Student: What is the target, and where does the binder sit?

Tutor: It is TrkA, a protein of the Trk potassium uptake system in Gammaproteobacteria. The site is mostly helical, with hydrophobic side chains among charged ones and some adjoining loop residues. All structures and binding effects here are computed, not measured.

Student: The binder is a nanobody, and both chains are numbered sequentially, without an antibody scheme.

Target: MRFVFLGTNTLTLATARMLLVEGCDVVLVEKSKARIDELSEQIECGFLHGDGSLPDVLEQADPGSTDALFALLNNERDNIIAALVARSLKFRRVILLVTAPEFEHICVELGLEDTVAPNRAVARHLVNMIRGEKSLELSAIIHADAEVFSFVAAESEAGPISELSLPKSTRIICLYRAGKLVLPDETDRIQVEDEIVVIIRSERLPALKKQLESRKDNGAAESDPGS

Starting nanobody: QVQLQESGGGVVGPGGSLRLACAFSGRISSILLEAWFRQTPGEERDFVAAIIRRNGVTSYGDFVEGRFTITRDNAKNTVNLQMNFLKPEDTADYYCAALVELSEDDLKFYWGQGTQVTVSS

Folding the sequences together gives this model.
């Protein structure tokens, strides 16, 4: 597979290196000759000197042999413009970075459907760090009507997996026991302190959280009024 | 800030042609691109075509399939959409739009009122 990247920022280079490890061909389009000279000592890939928003430059990148073009520039206006230029040149796929919701809406209006909006996932992670909660979001694989959630097993959850009382539309994916992955089958048992990872319908997650809050209150009535 | 006025809609038979026009006035130097969109009742707007002001590059929605052409007349500050080989599926309200840079981090579409195109069988 062959990929073209606009610019040479940190995200672009990180993505390009991963694709090169997988045996893909990579071309970086960069305005600065000095930047190309610097990078050619660090990364073994193709370079194209020029402005990636110009049709003549992108045509040299060979749209017909390119599986995807990545517009991951820091300036989202430039990403939108470059994506439109790339579409007019018949690049098979154009992937662009958007960070603000209003820019995502503009991309949708323009028919630029392959967008990457990482800020929501990072923001959720930061909020979870402040709250001391751990949750997994698999948005690239799990669609909007499902969520992945985890909790630590108390004595009420210990025992045969078949006897674990979970809300409807909930399935156990795996366990973490002493920091190690366990892929359980029907013969396995849940131990106290296991981290149970489930997939659940988004609408049912509040019921699960309420269930877990209830057993905490019942088990800590005298010593822990709430946390 | 940017004012838009469409014209040229109407009724045509299958395989026919229409030419839509959009006049732009106001702060047109802030426009990054001019565009056409369409909408059928109860559906979201579909992207039809855009022309980038800086370099004149045009871009089209997939359903256009070479049938439509967007052009800009800089002397008149107008953008036209030539629509050929029209199909009943092309029946919609057509809107011109301008994507305007209000500041480096602030882009906004300004919209015209719309003009109806009907392709009757």
């Amino acid at each position: 597979m062959r990929f073209v990247f606009l610019g040479t920022n940190t995200l672009t280079l990180a993505t390009a290196r991963m694709l090169l490890v997988e045996g893909c061909d990579v071309v970086l389009v960069e305005k600065s000759k000095a930047r190309i000279d610097e990078l050619s000592e660090q990364i073994e890939c193709g370079f194209l000197h020029g402005d990636g928003s110009l049709p003549d430059v992108l045509e040299q990148a060979d749209p017909g042999s390119t599986d995807a073009l990545f517009a991951l520039l820091n300036n989202e206006r430039d990403n939108i413009i470059a994506a439109l230029v790339a579409r007019s040149l018949k690049f098979r796929r154009v992937i662009l970075l958007v960070t603000a919701p209003e820019f995502e809406h503009i991309c949708v209006e323009l028919g630029l459907e392959d967008t990457v909006a990482p800020n929501r996932a990072v923001a959720r992670h930061l909020v979870n760090m402040i709250r001391g909660e751990k949750s997994l979001e698999l948005s690239a694989i799990i669609h909007a009507d499902a969520e992945v959630f985890s909790f630590v097993a108390a004595e009420s959850e210990a025992g045969p997996i078949s006897e674990l009382s979970l809300p409807k539309s909930t399935r156990i994916i795996c366990l973490y026991r002493a920091g190690k992955l366990v892929l359980p089958d029907e013969t396995d048992r849940i131990q106290v302190e296991d981290e149970i990872v489930v997939i659940i319908r988004s609408e049912r997650l509040p019921a699960l959280k309420k269930q877990l809050e209830s057993r905490k209150d019942n088990g800590a009535a005298e010593s822990d009024p709430g946390s | 800030q940017v004012q838009l006025q469409e014209s040229g809609g109407g009724v045509v038979g299958p395989g026919g042609s229409l030419r839509l026009a959009c006049a732009f006035s106001g702060r047109i130097s802030s426009i990054l691109l001019e565009a056409w969109f369409r909408q059928t009742p109860g559906e979201e707007r579909d992207f039809v075509a855009a022309i980038i002001r800086r370099n004149g590059v045009t871009s089209y929605g997939d359903f256009v399939e070479g049938r439509f052409t967007i052009t800009r007349d800089n002397a008149k500050n107008t953008v036209n959409l030539q629509m050929n080989f029209l199909k009943p599926e092309d029946t919609a309200d057509y809107y011109c739009a301008a994507l305007v840079e209000l500041s480096e981090d602030d882009l906004k579409f300004y919209w015209g009122q719309g003009t109806q195109v009907t392709v009757s069988s």

What happens with T58G and F109N together?

Tutor: The binder's Thr58, in CDR2, grazes target Ser88, while its Phe109, in CDR3, rests against target Ile106, Glu109 and Leu110. Predicted binding is weaker. Asn109 hydrogen bonds to Glu109 but gives up the packing, and binder Arg45 loses its salt bridge to Glu109. Uncovering hydrophobic surface probably hurts, though Gly58 may contribute. The starting design remains the parent sequence.

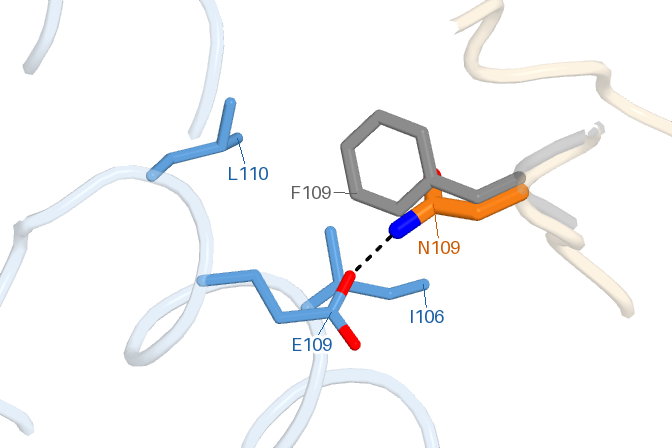
F109N is shown with target Ile106, Glu109 and Leu110, the old side chain in gray, the new in orange and the target in blue. Only one of the repeated predictions is pictured each time, with dashes for its possible hydrogen bonds; the discussion ignores those that don't recur across predictions.

Student: What about D106H?

Tutor: The binder's Asp106, in CDR3, only brushes target Phe103. The replacement is expected to enhance affinity and is carried forward. His106 hydrogen bonds to target Glu102, although binder Leu107 leaves target Arg77. Removing a negative charge near Glu102 may be what helps.

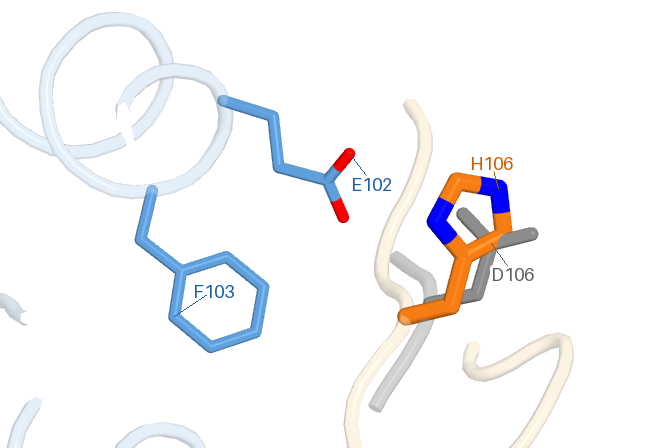
D106H is shown with target Glu102 and Phe103.

Student: And L99Y?

Tutor: The binder's Leu99, in CDR3, lies against target Ile106. This variant is predicted to bind far worse and is dropped. It has no reliable pose to inspect, but tyrosine's bulky ring and hydroxyl may not fit a hydrophobic spot that accommodates leucine.

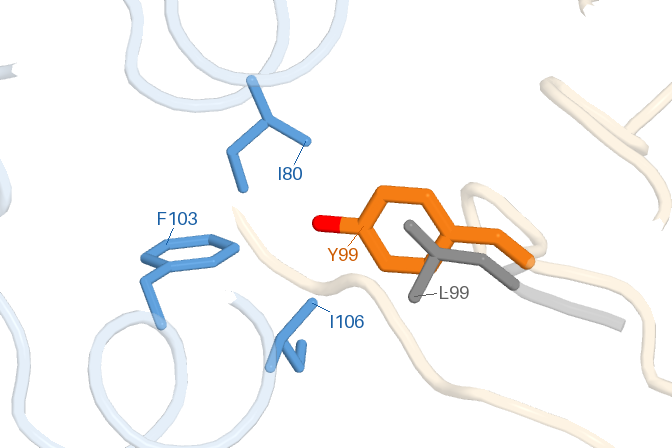
L99Y is shown with target Ile80, Phe103 and Ile106.

Student: How do D105E and L107E fare together?

Tutor: In CDR3, Asp105 lightly touches target Glu102 and Phe103. The binder's Leu107 packs against target Phe103 and Ile106, with a backbone hydrogen bond to Glu102. The pair ranks far worse, so the parent sequence stays. No trustworthy pose emerges. Another negative charge beside hydrophobic residues and Glu102 is plausibly costly, but the replacements cannot be separated.

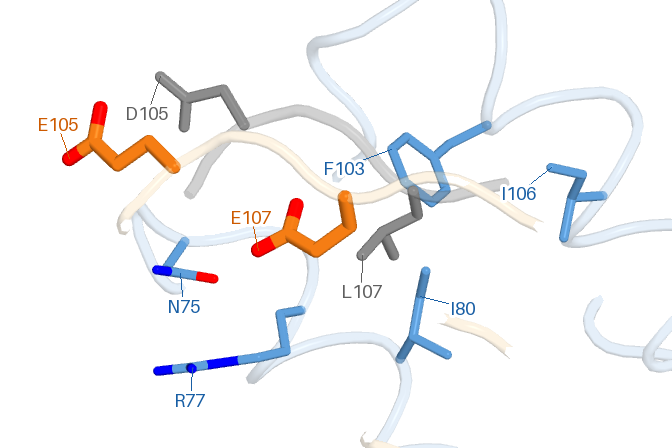
L107E and D105E are shown with target Asn75, Arg77, Ile80, Phe103 and Ile106.

Student: What does S59D do?

Tutor: The binder's Ser59, in CDR2, contacts target Leu84 and hydrogen bonds to Arg87. Predicted binding is stronger, and Asp59 joins the parent sequence. It forms a salt bridge with Arg87 and packs against that residue and Ser88. A longer polar side chain probably engages the arginine better, perhaps aided by its charge.

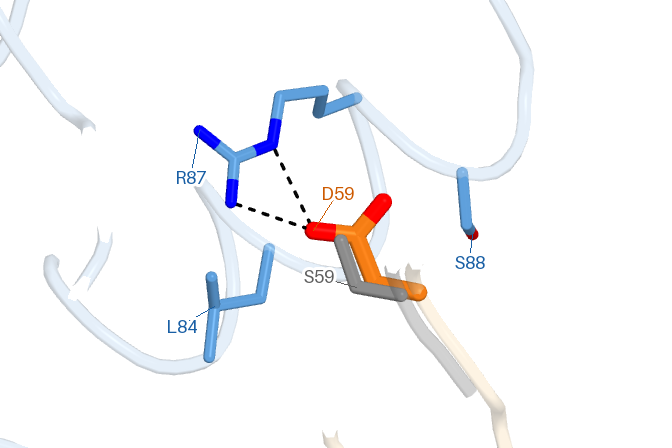
S59D is shown with target Leu84, Arg87 and Ser88.

Student: What about L107A?

Tutor: The binder's Leu107 now touches target Arg77, Phe103 and Ile106, and its backbone bonds to Glu102. Predicted affinity is about the same, and leucine stays. Ala107 keeps only the Phe103 contact, which suggests that leucine's wider reach adds little.

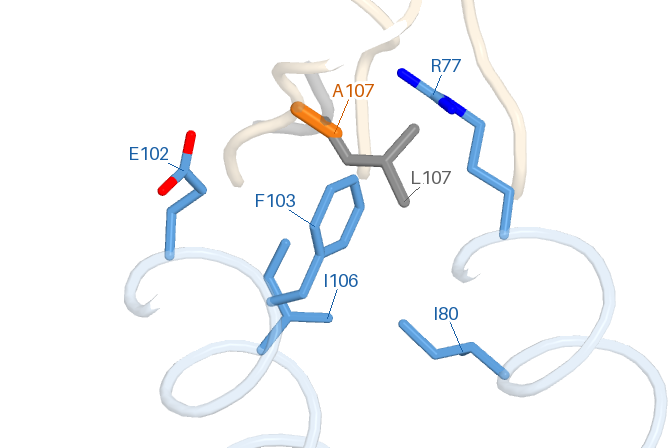
L107A is shown with target Arg77, Ile80, Glu102, Phe103 and Ile106.

Student: And H106N?

Tutor: The binder's His106 leans on target Glu102. The variant ranks about level with the parent sequence, which keeps histidine. Asn106 merely skims target Phe103, while binder Asp105 settles against it. Since asparagine serves as well, the earlier gain probably owes more to losing aspartate's charge than to any histidine contact.

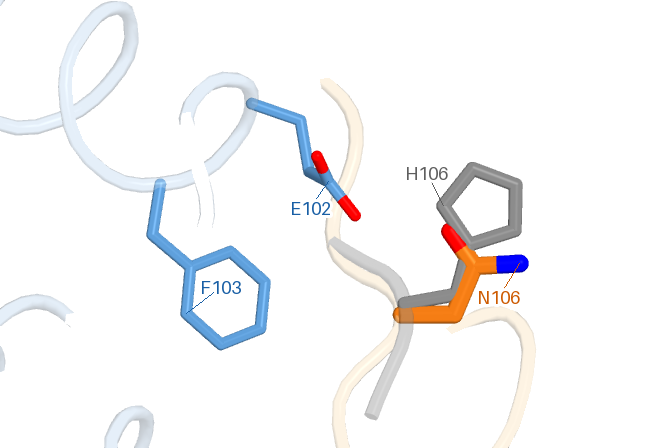
H106N is shown with target Glu102 and Phe103.

Student: What comes of N55S with L99T?

Tutor: The binder's Asn55, in CDR2, grazes target Ser53, Pro55 and Val85, and its Leu99 meets target Ile106. The pair is expected to reduce affinity sharply and is set aside. The pose is too uncertain to read. Shorter, more polar threonine may cover Ile106 poorly, though Ser55 could share the blame.

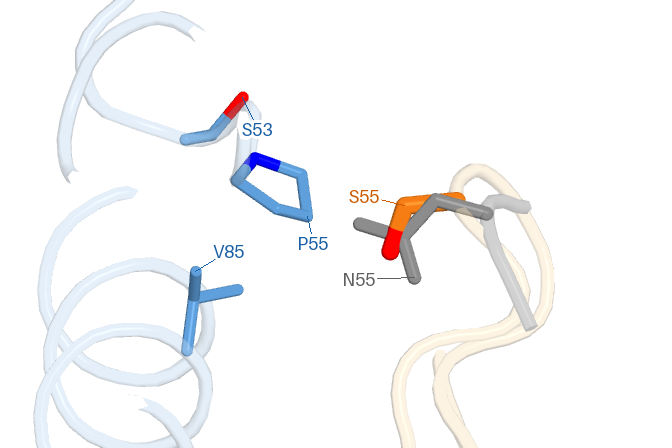
N55S is shown with target Ser53, Pro55 and Val85.

Student: And I52H with F109I?

Tutor: The binder's Ile52, in CDR2, sits against target Ile81, and its Phe109 covers target Ile106, Glu109 and Leu110. Predicted binding is far weaker, so neither replacement is kept. Again there is no dependable pose. Histidine brings polarity to a hydrophobic contact, and isoleucine lacks phenylalanine's broad face. Either could be responsible.

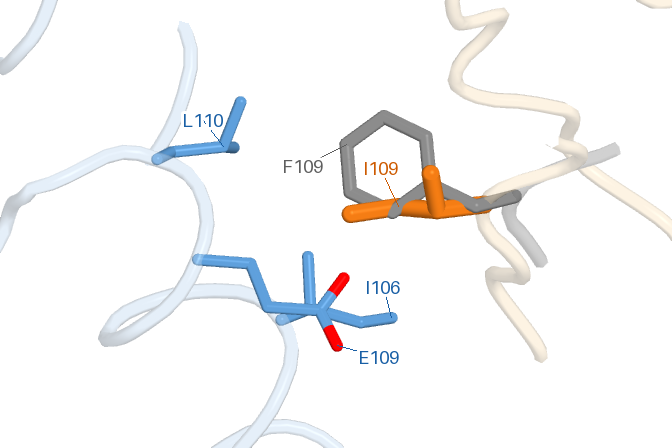
F109I is shown with target Ile106, Glu109 and Leu110.

Student: What about L32I with R54S?

Tutor: The binder's Leu32, in CDR1, packs against target Arg77, while its Arg54, in CDR2, has no lasting contact in the parent sequence. This variant is predicted to bind better, and both replacements are carried forward. Ile32 reaches target Ile81 as well as Arg77, and Ser54 brushes Ile81.

CDR3 contacts shift too. Leu99 gains target Ile80, and Asp105 hydrogen bonds to the backbone of target Glu76, despite their like charges. Binder Leu107 loses target Ile106, and binder Phe109 loses target Glu109. Better hydrophobic packing may explain the gain, but neither replacement can take the credit alone.

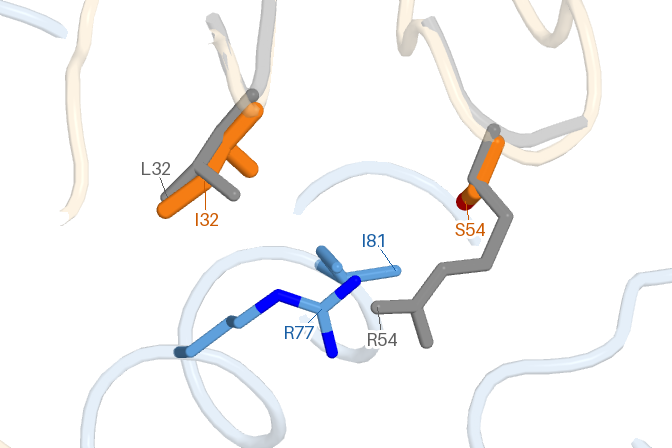
L32I and R54S are shown with target Arg77 and Ile81.

Student: How about T58I with L107P?

Tutor: The binder's Thr58 skims target Ser88, and its Leu107 now lies against target Glu76 and Phe103. The variant ranks worse and is not kept. Ile58 still only skims Ser88, while Pro107 contacts target Phe103 and Ile106. Despite some new contacts elsewhere, binder Leu99 loses Ile80 and Asp105 loses its bond to Glu76. Proline's constrained backbone may reshape CDR3, though its effect is not isolated.

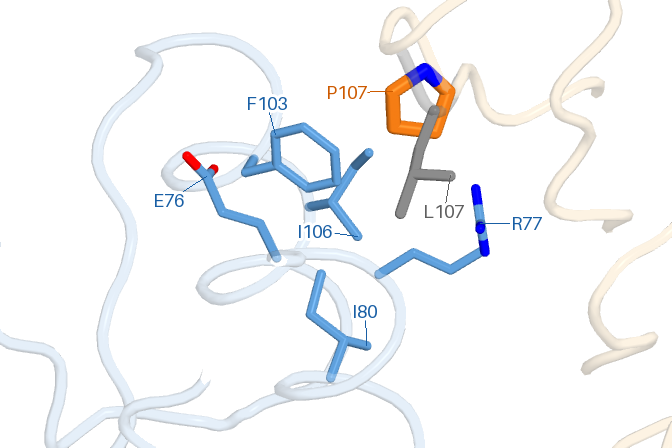
L107P is shown with target Glu76, Arg77, Ile80, Phe103 and Ile106.

Student: And L107P with N55Y?

Tutor: The binder's Asn55 lightly touches target Ser53, Pro55, Ile81 and Val85, and its Leu107 starts against Glu76 and Phe103. The pair is expected to reduce affinity, so the parent sequence stands. Tyr55 hydrogen bonds to target Ser53 and packs against it and Leu54, while Pro107 retains Phe103. The same contacts with Ile80 and Glu76 disappear, making proline the likelier cause.

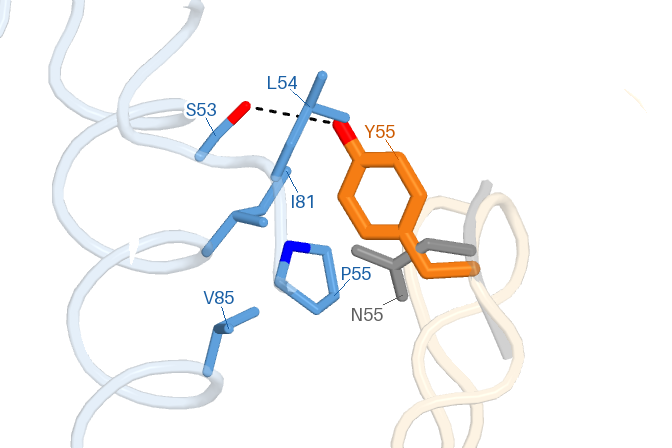
N55Y is shown with target Ser53, Leu54, Pro55, Ile81 and Val85.

Student: What does N55L do alone?

Tutor: It replaces that same loosely engaged CDR2 asparagine, beside target Ser53, Pro55, Ile81 and Val85. Predicted binding is essentially unchanged, and asparagine stays. Leu55 rests on target Pro55, but extra packing at this edge apparently brings little.

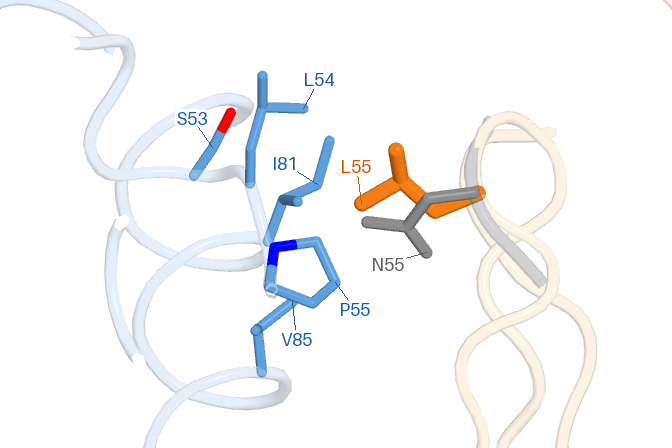
N55L is shown with target Ser53, Leu54, Pro55, Ile81 and Val85.

Student: And N55I with D59N?

Tutor: The binder's Asn55 has those same light contacts, and its Asp59 forms the salt bridge with target Arg87. The variant is predicted to bind about equally well, leaving the parent sequence in place. Ile55 meets target Pro55. Asn59 hydrogen bonds to Arg87 and the backbone of target Leu84, also packing against that leucine, while binder Trp111 loses target Glu109. Neutral hydrogen bonding may substitute for the salt bridge, unless Ile55 masks a loss.

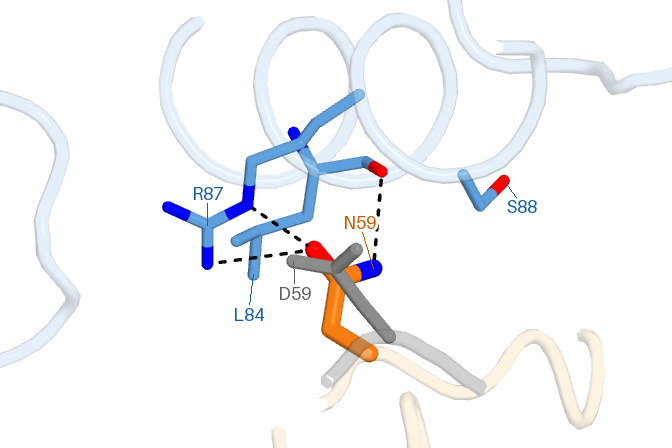
D59N is shown with target Leu84, Arg87 and Ser88.

Student: What about L99M with L107F?

Tutor: The binder's Leu99 packs against target Ile80 and Ile106, and its Leu107 against Glu76 and Phe103. Predicted binding is far weaker, and the pair is dropped. Met99 keeps both isoleucine contacts, while Phe107 touches target Arg77 and Phe103. Binder Glu101 stops packing on Arg77, and Asp105 loses its bond to Glu76. The ring may crowd the loop, or methionine may fit less snugly. The contacts do not fully explain so large a drop.

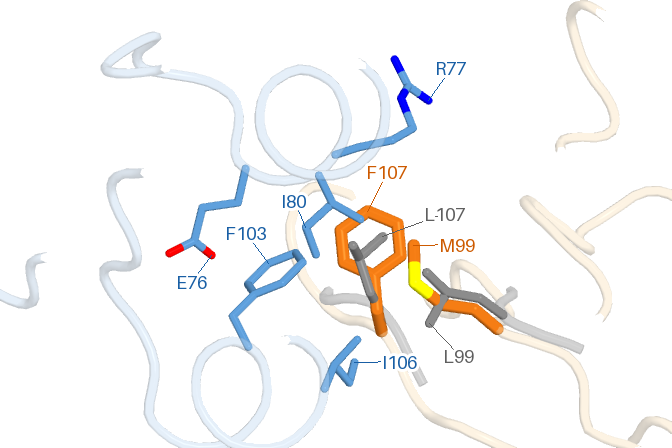
L107F and L99M are shown with target Glu76, Arg77, Ile80, Phe103 and Ile106.

Student: Which design is best overall?

Tutor: The one carrying L32I, R54S, S59D and D106H. It is predicted to bind far better than the starting nanobody, with a confidently modelled interface.

Final nanobody: QVQLQESGGGVVGPGGSLRLACAFSGRISSIILEAWFRQTPGEERDFVAAIIRSNGVTDYGDFVEGRFTITRDNAKNTVNLQMNFLKPEDTADYYCAALVELSEDHLKFYWGQGTQVTVSS

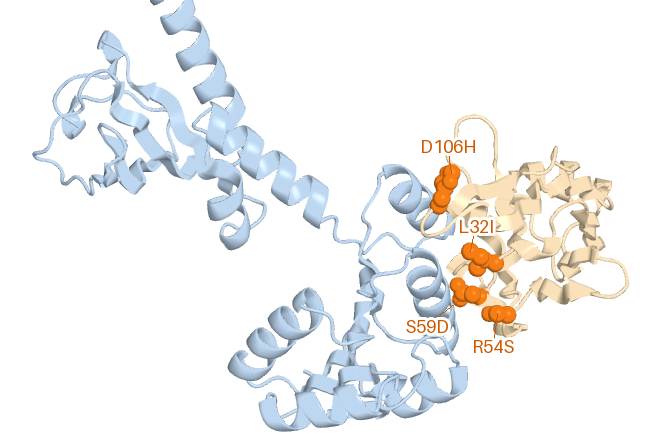
The final complex is shown with the target in pale blue, the binder in pale orange and the side chains that differ from the start as orange spheres.

Student: So what does this target want from a binder?

Tutor: The predictions favor hydrophobic coverage with polar partners around it. In CDR3, Leu99 covers target Ile80 and Ile106, and Phe109 covers target Ile106 and Leu110. Binder Ile32, Ile52 and Val57 together cover target Pro55, Ile81, Leu84 and Val85. Binder Glu101 pairs with target Arg77, and Asp59, or possibly asparagine, engages target Arg87. In the framework, Phe47 meets target Leu110, while Phe37, Arg45 and Trp111 surround target Glu109, though these positions go untested.

On the binder, the predictions favor histidine or asparagine over aspartate at 106, and tolerate leucine at 55 and alanine at 107. They argue most clearly against tyrosine at 99. With less certainty, since the evidence comes from paired replacements, they also discourage other departures from Leu99, replacing Phe109, histidine at 52, and proline, glutamate or phenylalanine at 107.